The target is a cystatin domain-containing protein from the mayfly Cloeon dipterum, and the binder is a nanobody.

Target sequence: MSRVVCGGAAPARDASDEVQNVCDQVKPRVEQILGASLTQYRALKYRPQTVAGINYFVKVDTGNGNFLHLRIYKNLKGEVELSGLQEGKTELEEIEYFERHLNFD

Starting nanobody: QVQLVESGGGSVQPGESLRLSCQASGRSISDALMAWYRQAPGKQRELVARISSSGSTKYGDSAWGRFTISRDNTRNTVYLQMTSLNVEDTAVYYCNGVWVSESEFNPFQFYWGRGTQVTVSS

Predicted structure:
């Protein structure tokens, strides 16, 4: 059974060049929050959520077995903002919806 | 308006300890990511330690095993306990706080203290 619900996050997909570009736009803010420069920063998987614009929930490989989950909002004008960050994720941990906030557990 | 004020810096000899404090005002730190950074002359600013609102900590390579970050939400204060200090720890130490905004168009708000000098010399 496949049903798309408005405002819900879609199933996880492989990241595309567009998703990588969205992640790249927020990379300076990610680095500011983490207090570190990220030499590896590759989007692997993501889930989109249709809102007034799009929320992207993206699994990012930062190297050495370290992964982030990012929440990124792109509005109807195409402006991109980081709206959530989770650190300490594992490779096999599924990318999922999470609320706006900072979570480092 | 959030304000962060560092204290506890000073001059010490190698091997000694110092405790830095960062007093926040204008907003509770209970839901903030708090951190200490430092900048030595001629070097880039680097993360020393950070502590999440839930108490999870992370340390920069320079602090490894010698420094401890902690928070006291009732005093709205973050601390950096520094032990086994050496001359390479000489720097200005800055407090940083990151809060989540209710606005979707600027969801993270960063605040910095003006810093406190730590000098380690024999």
């Amino acid at each position: 059974m496949s049903r798309v619900v408005c405002g819900g996050a879609a199933p996880a997909r492989d990241a595309s060049d567009e998703v990588q570009n969205v992640c790249d736009q927020v990379k300076p803010r990610v680095e500011q929050i983490l207090g570190a420069s990220l030499t590896q920063y590759r989007a692997l998987k993501y889930r989109p959520q249709t809102v007034a614009g799009i929320n992207y929930f993206v699994k990012v490989d930062t190297g050495n077995g370290n992964f982030l989950h990012l929440r990124i909002y792109k509005n109807l004008k195409g402006e991109v903002e980081l709206s959530g960050l989770q650190e300490g994720k594992t490779e096999l941990e599924e990318i999922e919806y999470f609320e706006r906030h900072l979570n480092f557990d | 308006q959030v304000q962060l004020v560092e204290s506890g810096g000073g001059s010490v000899q190698p091997g000694e300890s110092l405790r830095l404090s960062c007093q926040a005002s204008g907003r509770s730190i209970s839901d903030a990511l708090m951190a200490w950074y430092r900048q030595a002359p001629g070097k880039q600013r680097e993360l020393v330690a950070r502590i999440s609102s839930s108490g999870s900590t992370k340390y920069g390579d320079s602090a490894w095993g010698r420094f401890t970050i902690s928070r006291d939400n009732t005093r709205n204060t973050v601390y950096l306990q520094m032990t086994s200090l050496n001359v390479e720890d000489t720097a200005v130490y800055y407090c940083n706080g990151v809060w989540v905004s209710e606005s979707e168009f600027n969801p993270f708000q960063f605040y910095w203290g003006r810093g406190t000098q730590v000098t380690v010399s024999s």

With each chain numbered sequentially, the target's site spans helix residues Arg29 and Gln32 to Leu34, strand residues Glu81 to Gly84, and loop residues Gly35, Arg100 to Leu102, Phe104 and Asp105. Every structure and outcome here is a model's prediction, untested by experiment.

Problem: Binder Phe108, in CDR3, packs against target Ile33, Leu82, Ser83 and Leu102. Is Phe108Leu a good or bad idea?

Solution: Bad; predicted binding drops. Leucine gains a backbone hydrogen bond with target Leu82, and others form elsewhere, but it loses Ile33. The larger ring probably bridges this hydrophobic patch better.

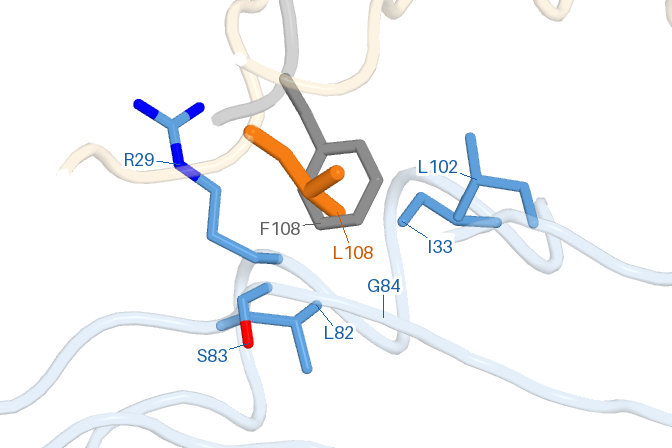
Phe108Leu beside target Ile33, Leu82 and Leu102, with the old side chain gray, the new one orange and target residues blue. Throughout, dashed lines are the polar contacts of just the one model drawn; only those that persist from model to model count as bonds in the text.

Problem: Binder Arg50, in CDR2, hydrogen-bonds to target Leu34's backbone, lies against Leu34 and Phe104, and forms a salt bridge with Glu87. How would Arg50Thr fare?

Solution: Likely far worse than the running best. No reliable pose emerges, plausibly because threonine lacks arginine's reach and charge.

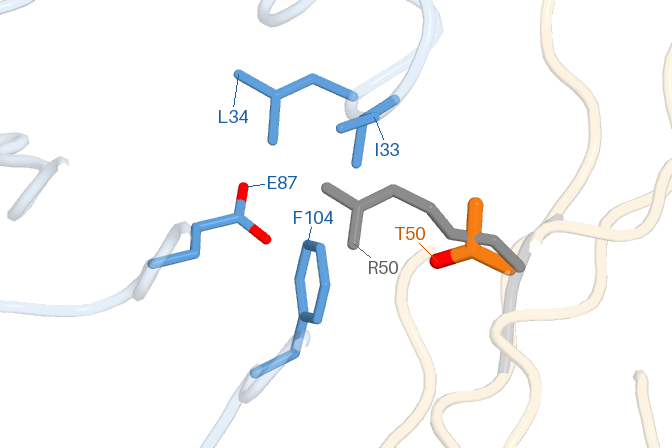
Arg50Thr, laid onto the earlier pose, near target Leu34, Glu87 and Phe104.

Problem: Binder Leu33 touches target Leu102 and Phe104, Ser52 touches Phe104, Val100 touches His101, and Ser103's backbone bonds to Arg100. Is Leu33Ile/Ser52Gly/Val100Ser/Ser103Ala harmful or helpful?

Solution: Very harmful, the model suggests, and the mutant cannot be placed with confidence. Packing against the target's terminal loop may suffer, though no single substitution can be blamed.

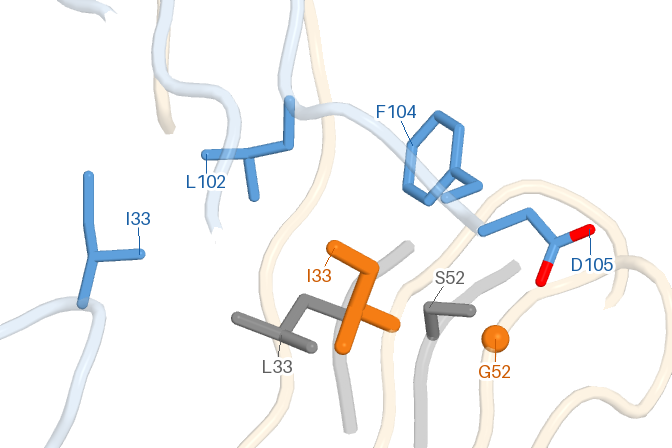
Leu33Ile and Ser52Gly near target Leu102 and Phe104.

Problem: In CDR3, binder Glu102 and Ser103 make backbone hydrogen bonds to target Arg100, Glu104 grazes Tyr73, Glu81 and Arg100, and Pro107 rests on Glu81 and Ser83. Glu102Thr/Ser103Trp/Glu104Asp/Pro107Gly: good idea or bad?

Solution: Bad; predicted binding falls steeply, leaving no convincing pose. Trading rigid proline for glycine while adding a bulky tryptophan could upset the loop's shape.

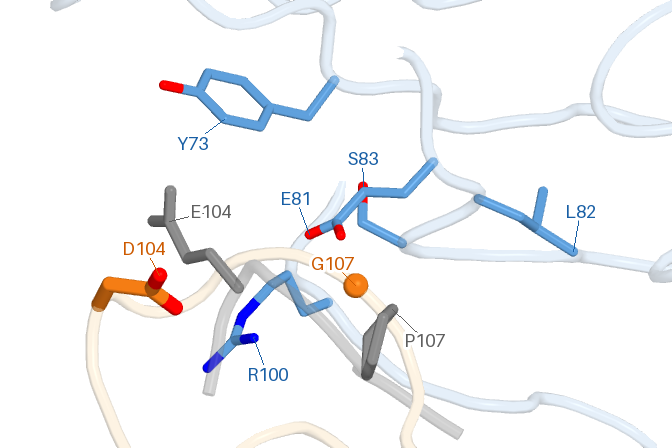
Pro107Gly and Glu104Asp near target Glu81, Ser83 and Arg100.

Problem: Binder Phe108 still spans target Ile33, Leu82, Ser83 and Leu102. Were the binder to carry Phe108Asn, how would it fare?

Solution: Likely far worse, with the docking now uncertain. A small polar amide seems to suit this greasy patch even less than leucine does.

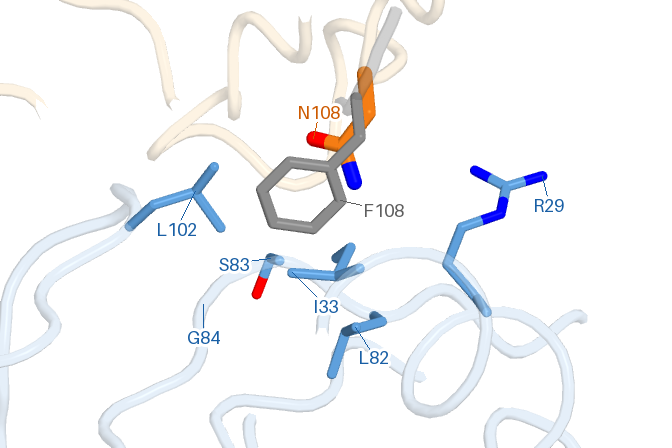
Phe108Asn, laid onto the earlier pose, near target Ile33, Leu82 and Leu102.

Problem: Binder Ser101, in CDR3, hydrogen-bonds through its backbone to target Arg100. Does Ser101Glu harm or help?

Solution: It helps in the prediction, and this mutant becomes the running best. Glu101 only brushes Arg100, while binder Phe105 gains target Glu79 and Pro107 leaves Glu81. A negative charge near arginine may be useful, but the contacts offer no clear explanation.

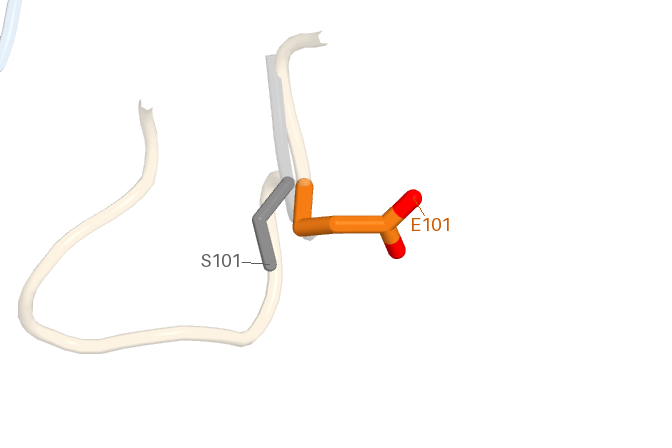
Ser101Glu, with no target residue close enough to draw.

Problem: Binder Lys58, in CDR2, forms a salt bridge with target Glu87. Phe105 lies across target Tyr73, Asn75 and Glu79 to Glu81, while Asn106 bonds to Arg29 and touches Glu81. Is Lys58Tyr/Phe105Pro/Asn106Pro a good idea?

Solution: No; modelled binding weakens. Tyr58 finds no lasting partner, Pro105 keeps only Glu81, and Pro106 makes just glancing contact. Binder Val100 gains target His101 and Leu102, apparently too little compensation.

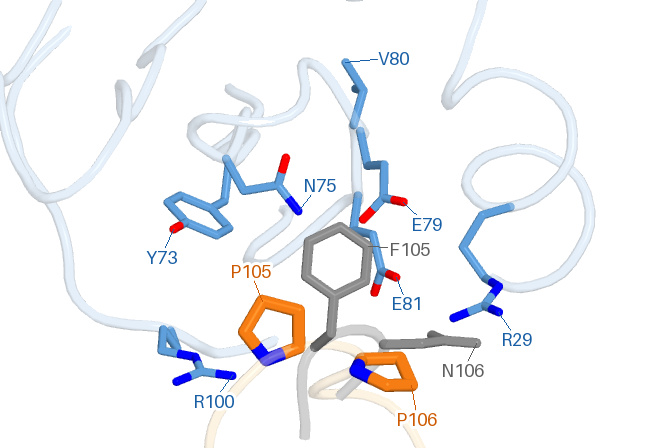
Phe105Pro and Asn106Pro near target Arg29, Tyr73 and Glu81.

Problem: Binder Leu33 sits against target Leu102 and Phe104, Glu101 skims Arg100, Asn106 meets Arg29 and Glu81, and Phe110 covers Arg29, Gln32 and Ile33. How would Leu33Tyr/Glu101Tyr/Asn106Asp/Phe110Ile compare with the running best?

Solution: Likely much worse, and no dependable pose is found. Crowding at binder position 33 or losing the ring at 110 could each contribute.

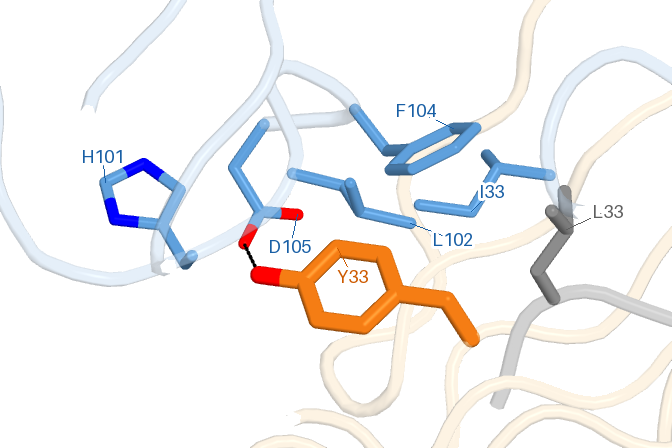
Leu33Tyr near target Leu102 and Phe104.

Problem: Binder Phe105 covers target Tyr73, Asn75 and Glu79 to Glu81. Is Phe105Lys harmful or helpful?

Solution: Harmful, by prediction. Despite the nearby glutamates, lysine makes no stable contact. Binder Val100 gains target Leu102, but Ser52 loses Phe104. In this version of the loop, the ring's broad packing seems worth more than a positive charge.

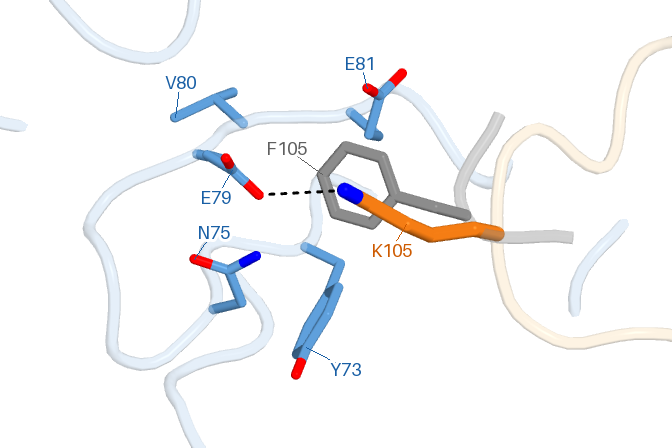
Phe105Lys near target Tyr73, Glu79 and Glu81.

Problem: In the running best, binder Glu104 makes a backbone hydrogen bond to target Arg100. Glu104Pro: good or bad for binding?

Solution: Bad; the model expects a drop. Proline only grazes target Tyr73 and Arg100, and binder Phe105 loses Glu79. Those losses may outweigh the new contacts of binder Leu33 with target Ile33 and binder Val100 with target Leu102.

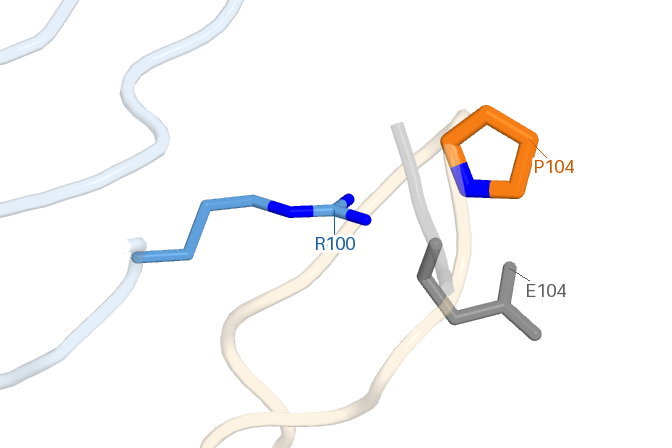
Glu104Pro near target Arg100, with the old binder laid onto the new pose.

Problem: Binder Arg50 engages target Leu34, Glu87 and Phe104, and Ser54 bonds to Asp105. Phe105 covers the stretch around target Glu79, and Phe108 the Ile33 and Leu102 patch. How would Arg50His/Ser54Arg/Phe105His/Phe108Trp fare?

Solution: Likely far worse, without a trustworthy pose. Histidine may fall short of arginine's partners and tryptophan may overfill the patch, but their effects cannot be separated.

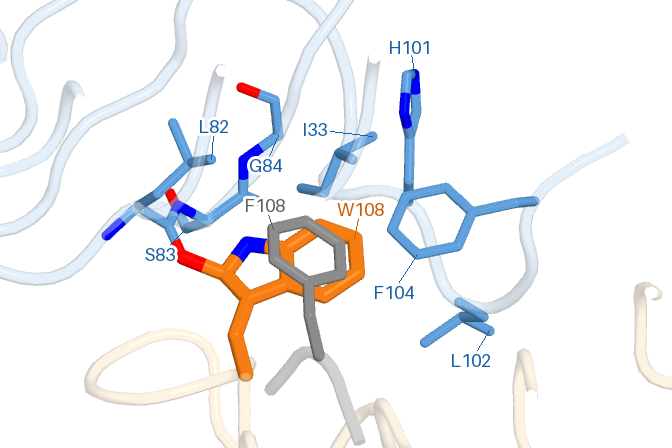
Phe108Trp near target Ile33, Leu82 and Leu102.

Problem: Binder Ser54 hydrogen-bonds to target Asp105, Lys58 pairs with Glu87, and Val98, in CDR3, scarcely reaches Leu102. Does Ser54Lys/Lys58Tyr/Val98Ile harm or help?

Solution: It helps, the model suggests, and all three are carried forward. Ile98 packs against target Ile33 and Leu102. Lys54 rests on target Asp105, which also gains a hydrogen bond from binder Ser52 and packing from Ser56, while Tyr58 has no persistent contact. Fuller hydrophobic packing and a positive charge beside aspartate are both plausible reasons.

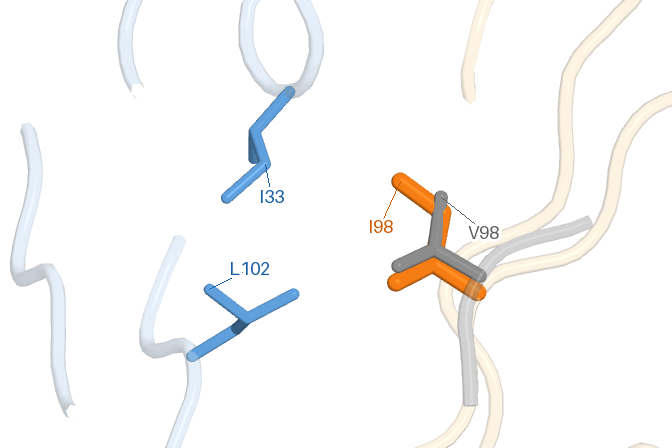
Val98Ile beside target Ile33 and Leu102.

Problem: Binder Ser56 bonds to target Asp105, Ile98 touches Ile33 and Leu102, and Phe110 lies along Arg29, Gln32 and Ile33. Is Ser56Ile/Ile98Leu/Phe110Met a good or bad idea?

Solution: Bad; predicted binding drops sharply and the pose becomes unreliable. Isoleucine has no hydroxyl to offer the aspartate, and the other two substitutions may fit the helix less snugly.

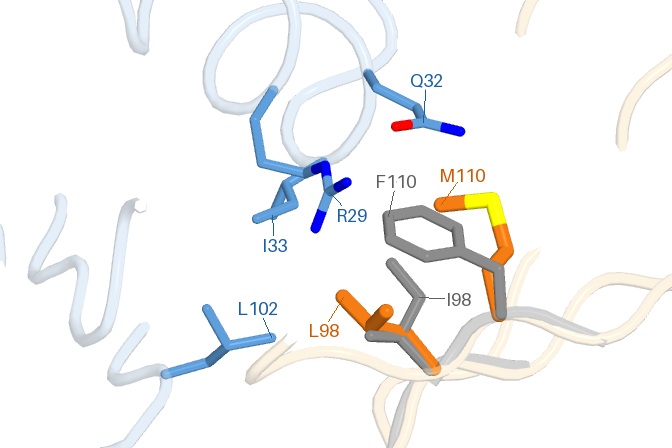
Phe110Met and Ile98Leu, laid onto the earlier pose, near target Arg29, Ile33 and Leu102.

Problem: Binder Glu104's backbone bonds to target Arg100, Phe105 covers Tyr73 and Glu79 to Glu81, Asn106 touches Glu81, and Gln109 has no regular partner. How would Glu104Pro/Phe105Lys/Asn106Pro/Gln109Ser fare?

Solution: Likely better, making this the running best. The backbones of binder Lys105 and Glu101 now bond to target Arg100, replacing those of positions 102 and 104, and binder Val100 gains target Arg100 and Leu102. Pro104, Pro106 and Ser109 make little or no contact. Glu104Pro and Phe105Lys each lost alone on an earlier design, so context matters; perhaps the two prolines together hold the loop in a new shape.

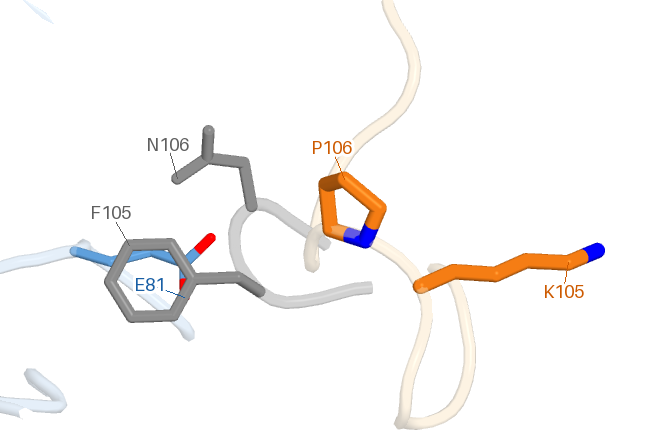
Phe105Lys and Asn106Pro near target Glu81, with the old binder laid onto the new pose.

Problem: Binder Leu33 contacts target Leu102 and Phe104, Arg50 holds Leu34's backbone and touches Phe104, and Pro107 meets Glu81, Ser83 and Arg100. Is Leu33Ile/Arg50Leu/Pro107Leu harmful or helpful?

Solution: Severely harmful, as modelled, with no credible pose. Leucine cannot supply arginine's side-chain hydrogen bond, and replacing proline may loosen CDR3.

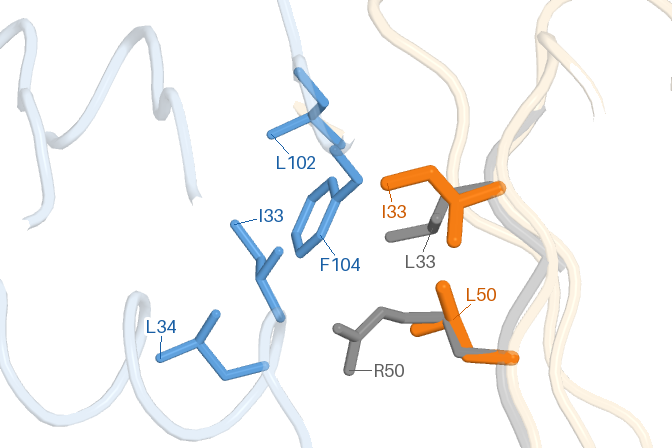
Leu33Ile and Arg50Leu, laid onto the earlier pose, near target Leu34, Leu102 and Phe104.

Problem: Binder Arg50 meets target Leu34 and Phe104, Lys54 meets Asp105, Pro107 touches Glu81, Ser83 and Arg100, and Phe108 fills the hydrophobic patch. Arg50Asn/Lys54His/Pro107Leu/Phe108Tyr: good idea or bad?

Solution: Bad; expected binding falls a long way, and the docking is doubtful. Shortening binder position 50 is one suspect among four, given the result with threonine alone.

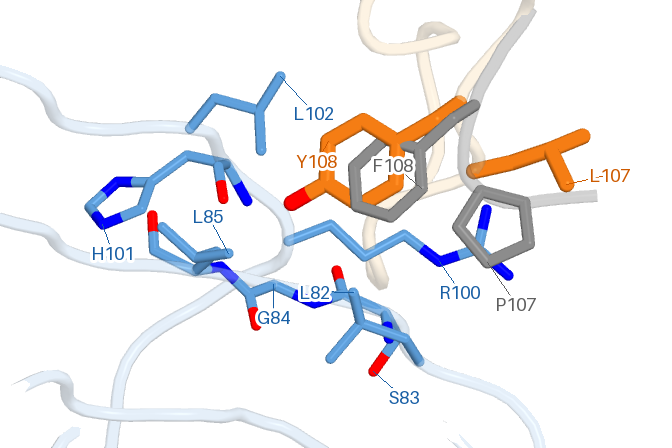
Phe108Tyr and Pro107Leu, laid onto the earlier pose, near target Leu82, Ser83 and Leu102.

Problem: Binder Val100 packs along target Arg100 to Leu102, and Glu102 grazes Arg100. Phe108 sits on target Ile33, Leu82, Ser83 and Leu102, and Phe110 on the helix. How would Val100His/Glu102Ala/Phe108Tyr/Phe110Trp fare?

Solution: Likely far worse, and its placement stays unresolved. Three larger, more polar side chains may crowd the hydrophobic center.

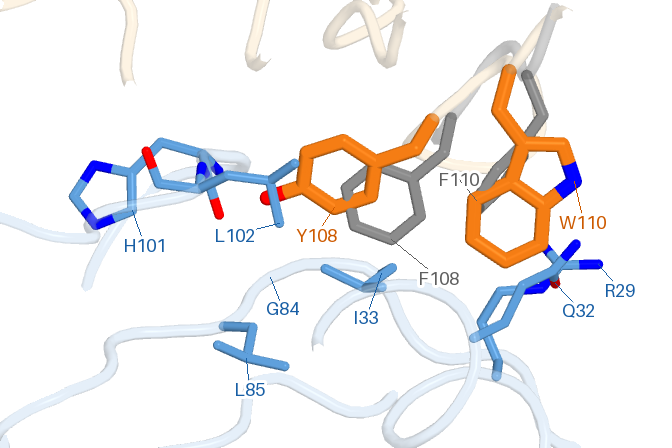
Phe108Tyr and Phe110Trp, laid onto the earlier pose, near target Arg29, Ile33 and Leu102.

The best design overall carries Ser54Lys/Lys58Tyr/Val98Ile/Ser101Glu/Glu104Pro/Phe105Lys/Asn106Pro/Gln109Ser. It is predicted to bind far better than the start, with a confidently modelled interface.

Final nanobody: QVQLVESGGGSVQPGESLRLSCQASGRSISDALMAWYRQAPGKQRELVARISSKGSTYYGDSAWGRFTISRDNTRNTVYLQMTSLNVEDTAVYYCNGIWVEESPKPPFSFYWGRGTQVTVSS

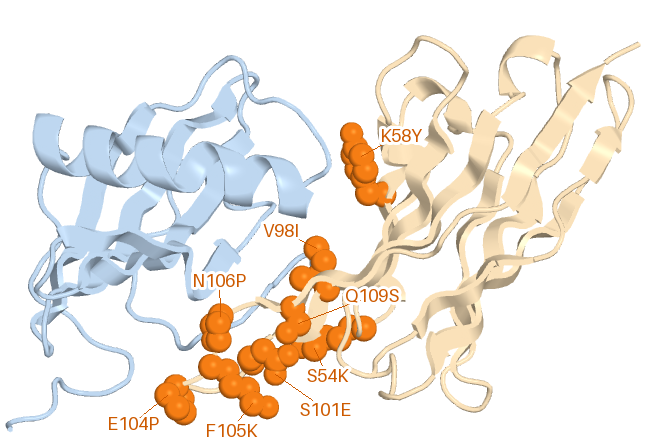
The final complex, with the target pale blue, the binder pale orange and side chains that differ from the start as orange spheres.

The predictions favor hydrophobic cover for target Ile33, Leu102 and Phe104, supplied by binder Leu33, Ile98, Val100, Phe108 and Phe110. Single substitutions give the clearest support to phenylalanine at binder position 108 and to arginine at 50, which reaches target Leu34's backbone. Target Asp105 suits the hydroxyls of binder Ser52 and Ser56, with Lys54 alongside. Target Arg100 takes backbone hydrogen bonds from CDR3, where Glu101 is favored and Pro107 rests on the target's strand. The salt bridges to target Glu87 appear dispensable.

The predictions argue against shortening binder Arg50 or making Phe108 smaller or polar. Replacing binder Leu33, Pro107 or Phe110 also looks risky, though these change only in groups. Substitutions at binder positions 104 to 106 are best judged together and in context, since those that lose separately can belong to a better design.